The bacterial addiction module toxin RelE poses a problem of mixed chemistry. The site studied here, formed by two helices and a neighboring strand, sets aromatic and aliphatic side chains beside lysines and arginines. A binder has to cover the greasy surface without stranding those charges away from water. Ours is a nanobody of 123 residues, numbered sequentially along the chain rather than by an antibody scheme. All structures and binding outcomes here are predictions, with no measured affinities behind them.

Target sequence: MYELRYSNQFKRQYKKLRCSGRKRIVNELSAVVSLLAKGAVLPDKYHNHKLTGDLKNCWECHIAPDWLLFYKIYGDIVVLELVAMGSHGNLFK

Starting nanobody: QVQLQESGGGLVQAGDSLRLSCAASGRISSNDVMGWFRQAPGKEREFVAASGLGTSYADSVKGRFTISRNNAKNTVYLQMNSLKPEDTAVYYCVAIRNIILYDGLEPDEVDYWGQGTQVTVSS

This is the structural model for those sequences.
Amino acid sequence: MYELRYSNQFKRQYKKLRCSGRKRIVNELSAVVSLLAKGAVLPDKYHNHKLTGDLKNCWECHIAPDWLLFYKIYGDIVVLELVAMGSHGNLFK
Amino acid sequence: QVQLQESGGGLVQAGDSLRLSCAASGRISSNDVMGWFRQAPGKEREFVAASGLGTSYADSVKGRFTISRNNAKNTVYLQMNSLKPEDTAVYYCVAIRNIILYDGLEPDEVDYWGQGTQVTVSS
Repeated sequence: MYELRYSNQFKRQYKKLRCSGRKRIVNELSAVVSLLAKGAVLPDKYHNHKLTGDLKNCWECHIAPDWLLFYKIYGDIVVLELVAMGSHGNLFK
Repeated sequence: QVQLQESGGGLVQAGDSLRLSCAASGRISSNDVMGWFRQAPGKEREFVAASGLGTSYADSVKGRFTISRNNAKNTVYLQMNSLKPEDTAVYYCVAIRNIILYDGLEPDEVDYWGQGTQVTVSS
């Protein structure tokens, strides 16, 4: 099981999400994070993929059709870092 | 449909240890957080500790209190060492559905509250 760590950006975005009343997104995010922390392979519906370029060890998945989760895996120290999350429009303003 | 039953409260001397237990009835998963709040006389309820995928503690109890969890028994424990008179409070077991960030929880984030158990630390 991976130890969870959170970027400051993720903390802000998550707190905003919890206050938004979007319970389905909150629930789906929790399910995805639980699977990632256990080292499980995400179901295909999450469209999980590794990012390229300067974003070394960074991953993206779709916790819902228009909602993204960015995370990093540090396998050598068994750490999962939650980097950012949000709707597509809010993340790429 | 989760009911929480605390036990293990009591009267102790400063410097003593005490262990609280909380059994949950109903369904609790590894995605759910169990933890503890406390309320001193005349004060608001404050976060103490939480256990989910990891653990979190209020600054006032770090190094003295340890939360642990037995998922097979749906039970959470709070080991309280080096107790101080300011730890005197009613301790509430709590459960929160589907939360992954739980450092410094607020009472309005709690889905289920226990009835509380009194802890009194005399000087």

In the starting model, the CDR3 loop supplies most of the contacts, with help from CDR1 and CDR2. Each step makes swaps in the best design so far and is judged against it.

## Step 1: positions 30 and 98

The nanobody's serine 30 goes to threonine and its asparagine 98 to glutamate. Ser30, in CDR1, only grazes target Lys38. Asn98, in CDR3, hydrogen bonds to target Asn27, rests against that residue and target Ser30, and makes a backbone hydrogen bond with target Arg18.

The pair is predicted to be very damaging, and no reliable binding pose emerges. A longer, charged side chain may fit poorly where the small amide sat, though the threonine could also contribute.

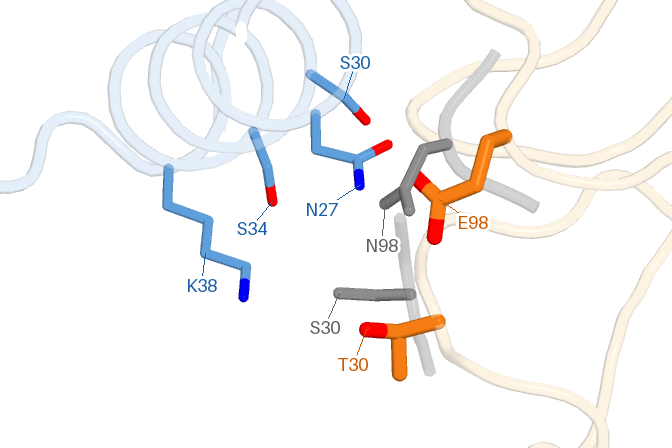
Asparagine 98 to glutamate and serine 30 to threonine near target Asn27, Ser30, Ser34 and Lys38, with old side chains gray, new ones orange and target residues blue. In every panel, a dashed line is a polar contact in that particular model; the description keeps to bonds found in a majority of the models.

## Step 2: positions 99 and 101

Isoleucine 99 goes to glutamate and leucine 101 to aspartate, both in CDR3. Ile99 lies against target Tyr14 and Arg18, and Leu101 against target Tyr6, Lys11, Tyr14 and Lys15.

This design ranks far lower and has no dependable pose. Acids might seem natural partners for these basic neighbors, but lysine and arginine also have long hydrocarbon stems. Those stems and the tyrosine rings probably need nonpolar cover.

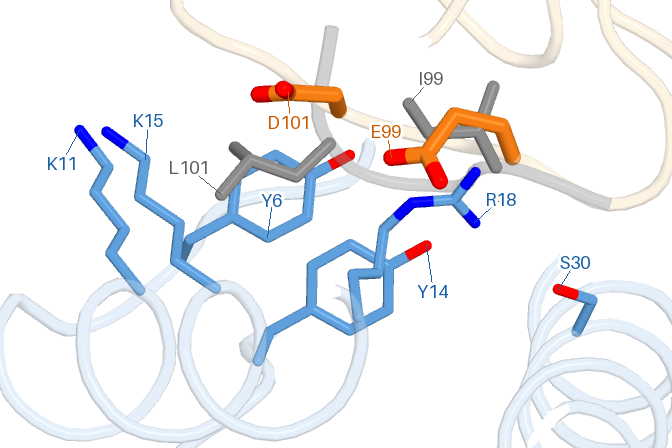
Isoleucine 99 to glutamate and leucine 101 to aspartate, overlaid on the earlier pose near target Tyr6, Lys11, Tyr14, Lys15 and Arg18.

## Step 3: positions 98 and 101

Asparagine 98, which bonds to target Asn27 and Arg18, goes to serine. Leucine 101, lying among the target's tyrosines and lysines, goes to phenylalanine.

The calculation strongly disfavors the result and cannot place it with confidence. Serine may be too short to reach Asn27, or the rigid ring may not fit the leucine's space.

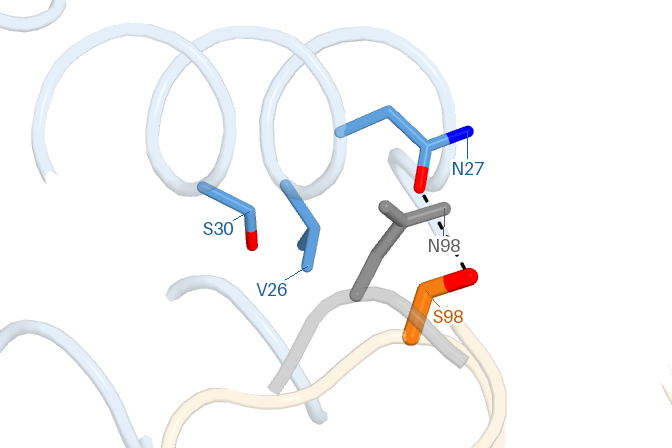
Asparagine 98 to serine beside target Val26, Asn27 and Ser30.

## Step 4: positions 31 and 101

Asparagine 31 in CDR1, hydrogen bonded to target Ser34, goes to histidine. Leucine 101, which spans target Tyr6, Lys11, Tyr14 and Lys15, goes to isoleucine.

Predicted affinity is lower. His31 touches Ser34 without the hydrogen bond, Ile101 trades Lys15 for target Phe10, and the nanobody's Leu53 loses target Leu4. The lost bond and packing may outweigh the new aromatic contact.

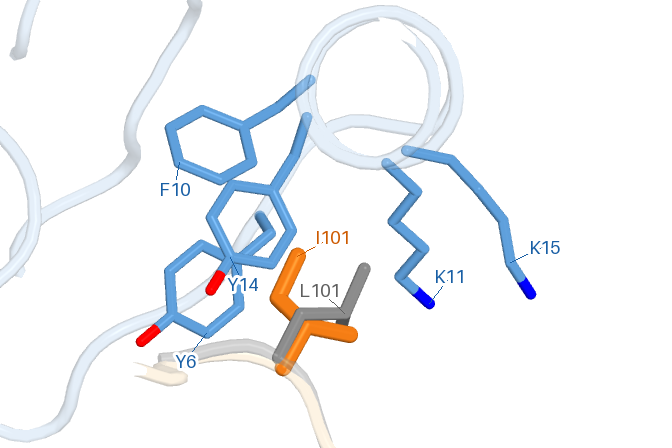
Leucine 101 to isoleucine among target Tyr6, Phe10, Lys11, Tyr14 and Lys15.

## Step 5: positions 30 and 101

Leucine 101 again goes to isoleucine in the same tyrosine and lysine patch, this time with serine 30 to arginine at the fringe near target Lys38.

The combination ranks lower. Arg30 only brushes Lys38, Ile101 again reaches Phe10 instead of Lys15, and the salt bridge from the nanobody's Asp103 to target Lys11 disappears. That loss, or extra positive charge near a lysine, could be the cost.

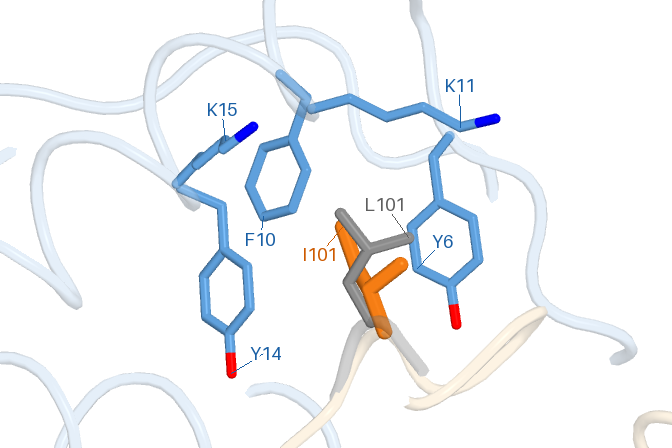
Leucine 101 to isoleucine, shown with target Tyr6, Phe10, Lys11, Tyr14 and Lys15.

## Step 6: positions 99 and 100

Isoleucine 99, against target Tyr14 and Arg18, goes to leucine, and isoleucine 100 goes to aspartate. Ile100 nestles among target Phe10, Tyr14, Leu29, Ser30 and Val33, with backbone hydrogen bonds to target Tyr6 and Tyr14.

These swaps are predicted to be severely damaging, leaving no trustworthy pose. Aspartate is the likelier cause, since burying a carboxylate in a mostly nonpolar pocket strips away its water with little compensation.

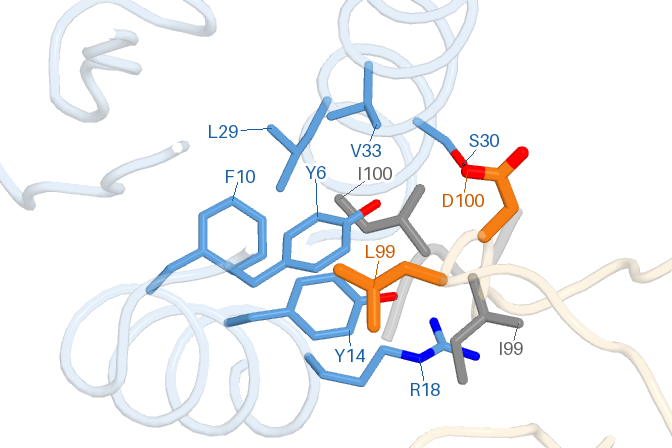
Isoleucine 99 to leucine and isoleucine 100 to aspartate near target Phe10, Tyr14, Arg18, Leu29 and Val33.

## Step 7: positions 53 and 101

Leucine 53 in CDR2 and leucine 101 both go to tyrosine. The first rests on target Leu4 and Val33, the second on target Tyr6, Lys11, Tyr14 and Lys15.

The calculation disfavors this pair. Tyr53 finds no stable contact and Tyr101 keeps all but Lys15. The nanobody also loses Asn31's bond to target Ser34 and Asp103's salt bridge to Lys11. The larger rings may disturb the fit around them.

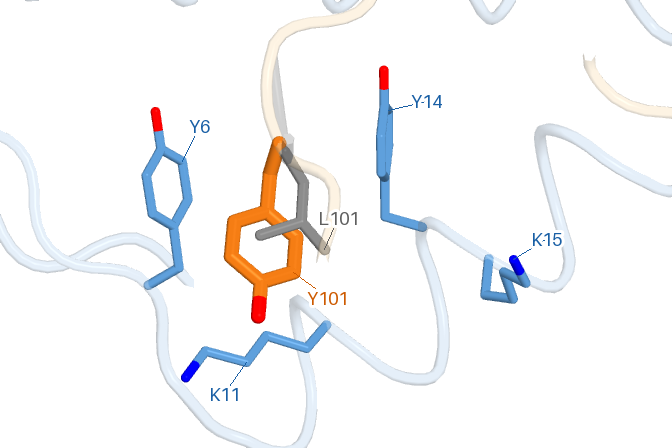
Leucine 101 to tyrosine beside target Tyr6, Lys11, Tyr14 and Lys15.

## Step 8: positions 30 and 99

Serine 30, hardly in contact with target Lys38, goes to aspartate. Isoleucine 99, on target Tyr14 and Arg18, goes to phenylalanine.

The pair is predicted to be advantageous and becomes the best design so far. Asp30 has no lasting contact, while Phe99 keeps both partners, perhaps because a flat ring suits a tyrosine and an arginine. Elsewhere, the nanobody's Tyr102 now touches target Leu4 and bonds to its backbone, and Asn98 bonds to target Ser30 but stops packing on Asn27. The Asn31 hydrogen bond and Asp103 salt bridge are lost. Neither swap can be credited alone.

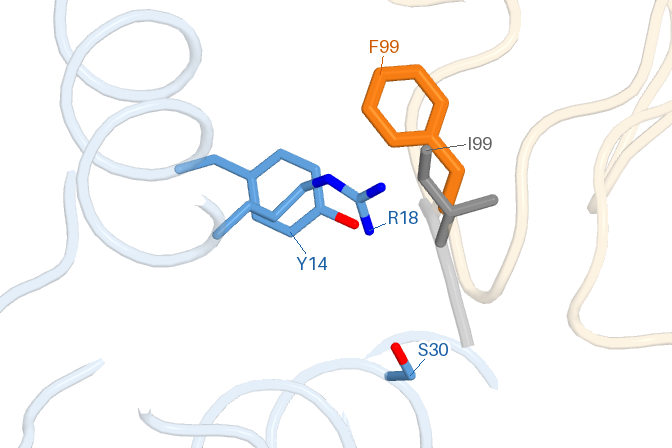
Isoleucine 99 to phenylalanine with target Tyr14, Arg18 and Ser30.

## Step 9: positions 53 and 102

Leucine 53, now against target Leu4 and Ser34, goes to lysine. Tyrosine 102, which touches Leu4 and bonds to its backbone, goes to arginine.

Predicted affinity is much lower, and the model settles on no convincing pose. Both swaps bring positive charge to nonpolar contacts on an already basic target, which is plausibly costly.

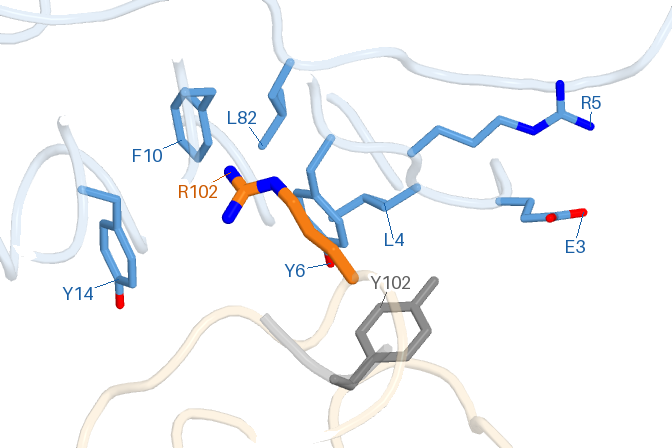
Tyrosine 102 to arginine, overlaid on the earlier pose near target Glu3, Leu4, Arg5 and Tyr6.

## Step 10: positions 53 and 97

Leucine 53 goes to glutamate at its contact with target Leu4 and Ser34. Arginine 97, which has a backbone hydrogen bond with target Arg18, goes to asparagine.

The variant ranks lower, and its pose shifts. Glu53 merely skims target Ser34 and Ala37, and Asn97 holds no regular contact. The nanobody's Ile100 and Tyr102 gain packing, but Asn98 loses two hydrogen bonds and Ile100 loses its backbone bond to target Tyr6. The new packing apparently cannot make up for those bonds.

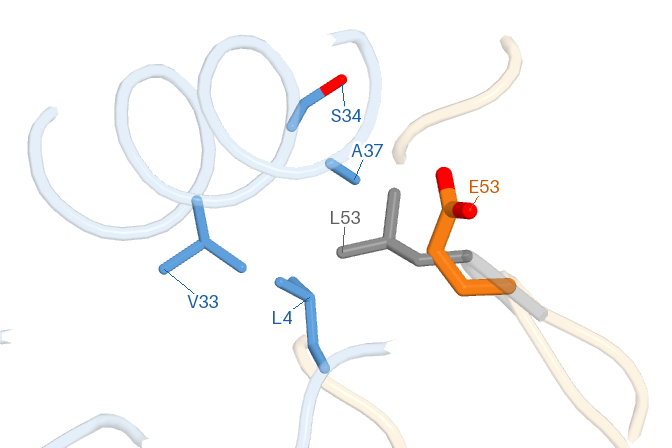
Leucine 53 to glutamate near target Leu4, Val33, Ser34 and Ala37.

## Step 11: positions 98 and 101

Asparagine 98 goes to aspartate and leucine 101 to isoleucine. In this design, Asn98 bonds to target Asn27 and Ser30 and makes backbone bonds with target Tyr14 and Arg18. Leu101 touches just target Tyr6 and Tyr14.

The calculation favors the pair, and both swaps carry forward. Asp98 only brushes Tyr14 and Arg18, but Ile101 adds target Phe10 and Lys11. The nanobody's Asp103 now rests on Tyr6 and bonds to its backbone, and Leu53 regains target Val33, although Glu109 loses a salt bridge to target Lys15. Broader packing may explain the gain. Yet Ile101 appeared in two lower-ranked designs, so its value may depend on the accompanying residues.

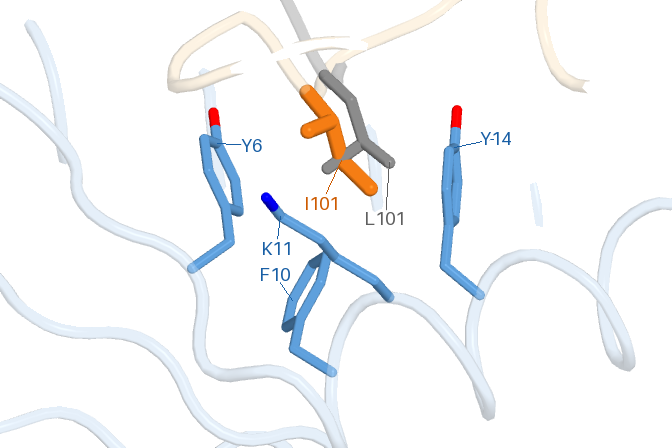
Leucine 101 to isoleucine against target Tyr6, Phe10, Lys11 and Tyr14.

## Step 12: positions 53 and 99

Leucine 53, now on target Val33 and Ser34, goes to serine. Phenylalanine 99, on target Tyr14 and Arg18, goes back to isoleucine.

The design ranks far lower, with no reliable pose. Both swaps remove nonpolar surface. Since the starting design docks with Ile99, serine may be the larger problem.

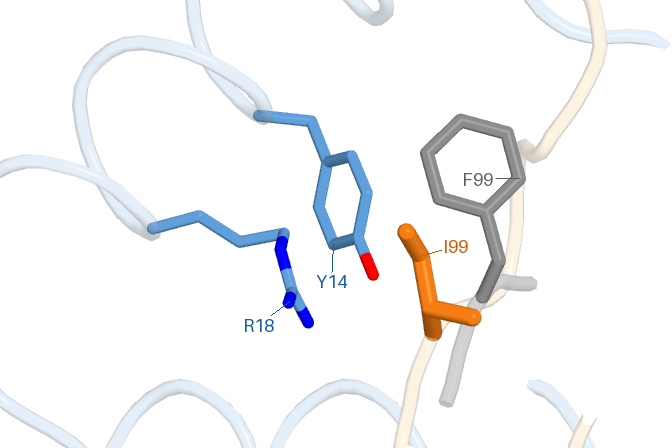
Phenylalanine 99 to isoleucine beside target Tyr14 and Arg18.

## Step 13: positions 102 and 103

Tyrosine 102 goes to methionine and aspartate 103 to glutamate. Tyr102 lies on target Leu4 and Tyr6 and bonds to Leu4's backbone. Asp103 touches Tyr6, bonds to its backbone and forms a salt bridge with target Lys11.

Predicted affinity is far lower. The pose moves, putting Met102 on Tyr6, Phe10, Lys11 and Tyr14, while Glu103 scarcely reaches Lys11. New contacts appear, including a salt bridge from the nanobody's Asp30 to target Lys38, but Arg97 and Ile100 each lose a backbone bond and Phe99 leaves Tyr14. The original pair probably holds the loop in register along the target's strand.

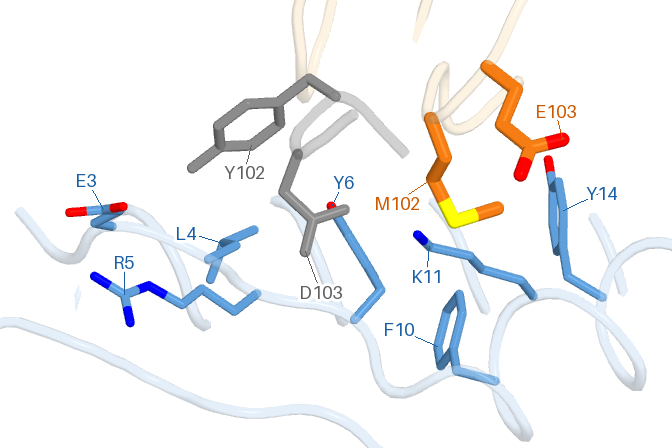
Tyrosine 102 to methionine and aspartate 103 to glutamate near target Leu4, Tyr6, Phe10, Lys11 and Tyr14.

## Step 14: positions 100 and 103

Isoleucine 100, in the pocket lined by target Phe10, Tyr14, Leu29 and Val33, goes to methionine. Aspartate 103, partner of target Tyr6 and Lys11, goes to tryptophan.

The calculation heavily disfavors this variant and yields no credible pose. Tryptophan cannot form the salt bridge, and flexible methionine may fill the pocket less well than a branched side chain.

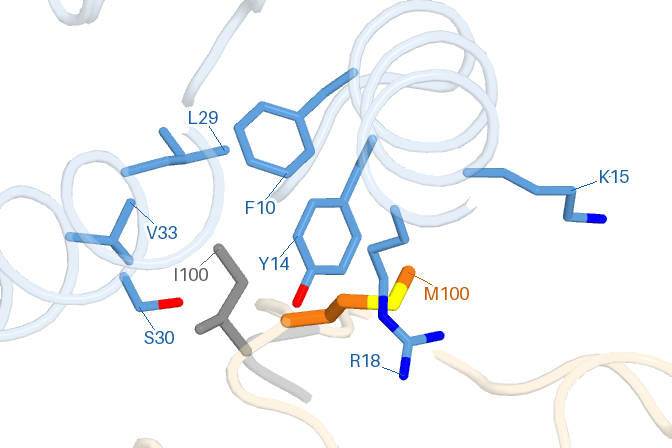
Isoleucine 100 to methionine, overlaid on the earlier pose among target Phe10, Tyr14, Leu29, Ser30 and Val33.

## Step 15: positions 99 and 104

Phenylalanine 99, against target Tyr14 and Arg18, goes to tryptophan. Glycine 104, in faint contact with target Lys11, goes to lysine.

This design ranks higher and becomes the best design so far. Trp99 keeps both partners and adds target Lys15, while Lys104 has no consistent contact. The nanobody's Glu109 replaces Asp108 as Lys15's salt bridge partner, and the backbone bond with Arg18 passes from Arg97 to Asp98. The broader ring is a plausible source of the gain, though replacing glycine could also stiffen the loop.

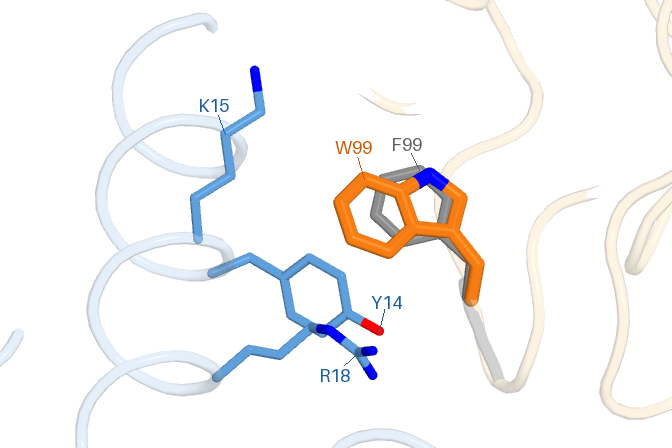
Phenylalanine 99 to tryptophan with target Tyr14, Lys15 and Arg18.

## Step 16: positions 53 and 103

Leucine 53, on target Val33 and Ser34, goes to isoleucine. Aspartate 103, which links target Tyr6 and Lys11, goes to tyrosine.

The swaps are predicted to be highly damaging, and the pose becomes uncertain. Losing the acid beside Lys11 is the bigger chemical change, but isoleucine's different branching may also matter.

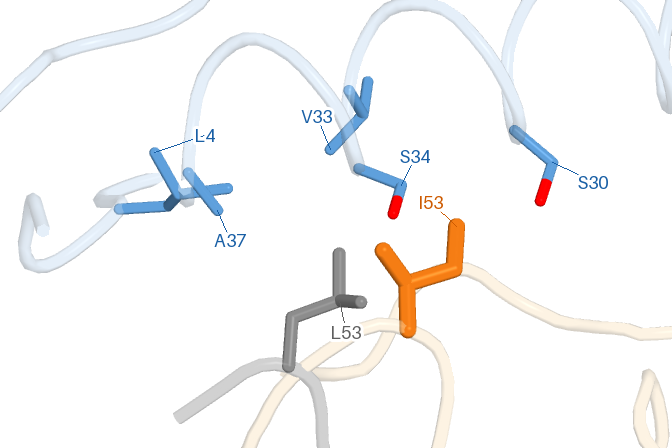
Leucine 53 to isoleucine near target Leu4, Ser30, Val33, Ser34 and Ala37.

## Step 17: positions 53 and 100

Leucine 53 goes to asparagine beside target Val33 and Ser34. Isoleucine 100, whose pocket also includes Val33, goes to valine.

Predicted affinity is much lower, with no well-defined pose. One side chain turns polar and the other loses a carbon, so together they may leave this nonpolar patch poorly covered.

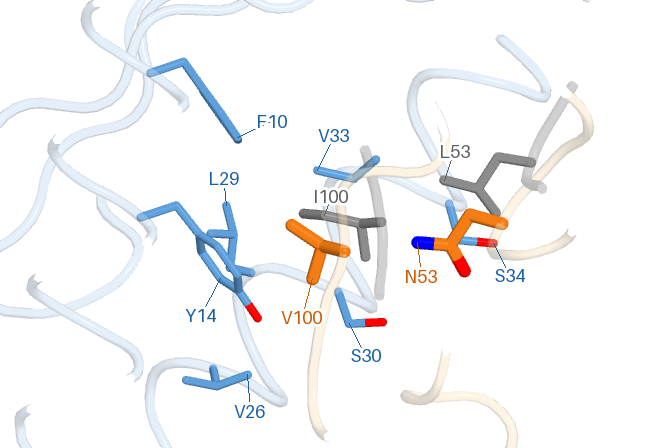
Isoleucine 100 to valine and leucine 53 to asparagine near target Phe10, Tyr14, Leu29, Val33 and Ser34.

## Step 18: positions 102 and 109

Tyrosine 102, which bonds to target Leu4's backbone and lies on Leu4 and Tyr6, goes to tryptophan. Glutamate 109, which touches target Lys15 and forms a salt bridge with it, goes to aspartate.

The result ranks far lower. Trp102 only grazes Tyr6 and loses Leu4, while Asp109 keeps the salt bridge without the packing. The lost hold on the strand seems the likelier cause.

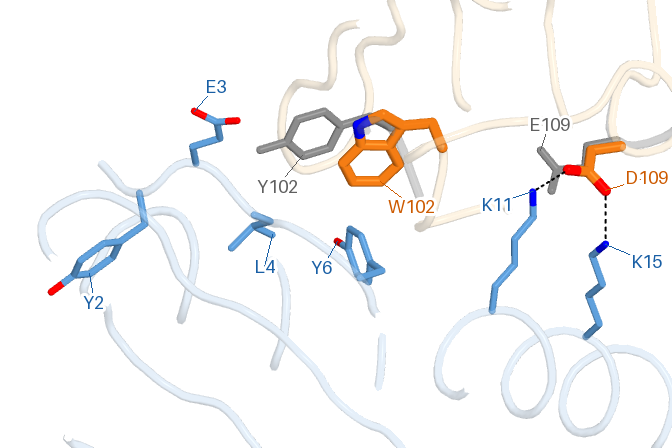
Tyrosine 102 to tryptophan and glutamate 109 to aspartate with target Leu4, Tyr6, Lys11 and Lys15.

## Step 19: positions 53 and 103

Leucine 53, against target Val33 and Ser34, goes to valine. Aspartate 103, bonded to target Tyr6 and Lys11, goes to lysine.

The calculation strongly disfavors the pair. Val53 keeps both contacts, but Lys103 finds no stable partner and the pose shifts. The nanobody's Trp99 leaves target Lys15, Tyr102 loses its bond to target Leu4, and Arg97 takes back the bond with target Arg18. Reversing the charge beside Lys11 probably unsettles the loop.

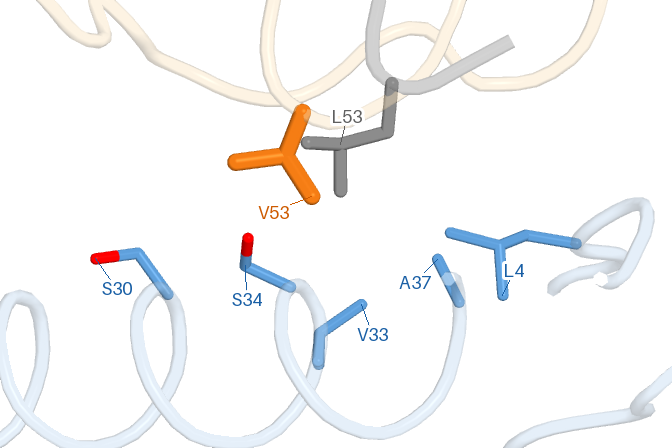
Leucine 53 to valine near target Leu4, Ser30, Val33, Ser34 and Ala37.

## What the target asks of a binder

The best design overall comes from step 15. It ranks far higher than the start and has a confidently predicted interface. It carries serine 30 to aspartate, asparagine 98 to aspartate, isoleucine 99 to tryptophan, leucine 101 to isoleucine and glycine 104 to lysine.

Final nanobody: QVQLQESGGGLVQAGDSLRLSCAASGRISDNDVMGWFRQAPGKEREFVAASGLGTSYADSVKGRFTISRNNAKNTVYLQMNSLKPEDTAVYYCVAIRDWIIYDKLEPDEVDYWGQGTQVTVSS

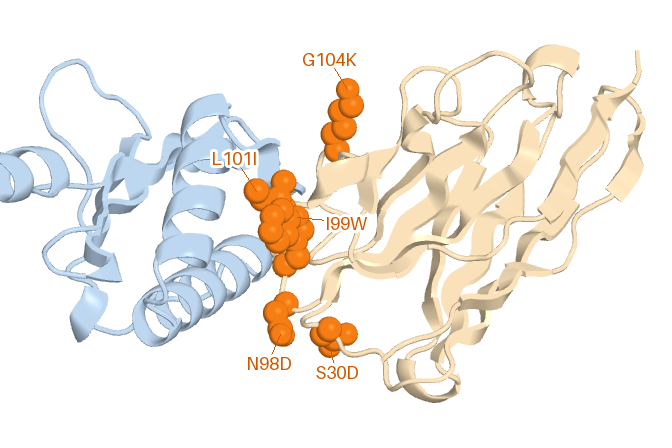
The whole final complex, with the target pale blue, the nanobody pale orange and side chains that differ from the start as orange spheres.

The predictions favor a nonpolar run in CDR3. Position 99 suits a broad aromatic ring over target Tyr14, Lys15 and Arg18. Position 100 suits isoleucine in the pocket of target Phe10, Tyr14, Leu29 and Val33, and position 101 a branched aliphatic side chain against target Tyr6, Phe10, Lys11 and Tyr14. In CDR2, Leu53 covers target Val33 and Ser34, and no design replacing it ranks higher.

Around that core, the models favor precise polar contacts. The nanobody's Tyr102 and Asp103 bond to the target's backbone at Leu4 and Tyr6, Asp103 and Glu109 pair with target Lys11 and Lys15, and Asp98 makes a backbone bond with target Arg18.

The calculations argue against acids at nanobody positions 99 to 101, polar or bulky residues at 53, and replacing Tyr102 or Asp103, even with similar residues. Because every step changes two residues, these preferences are inferences from pairs of swaps.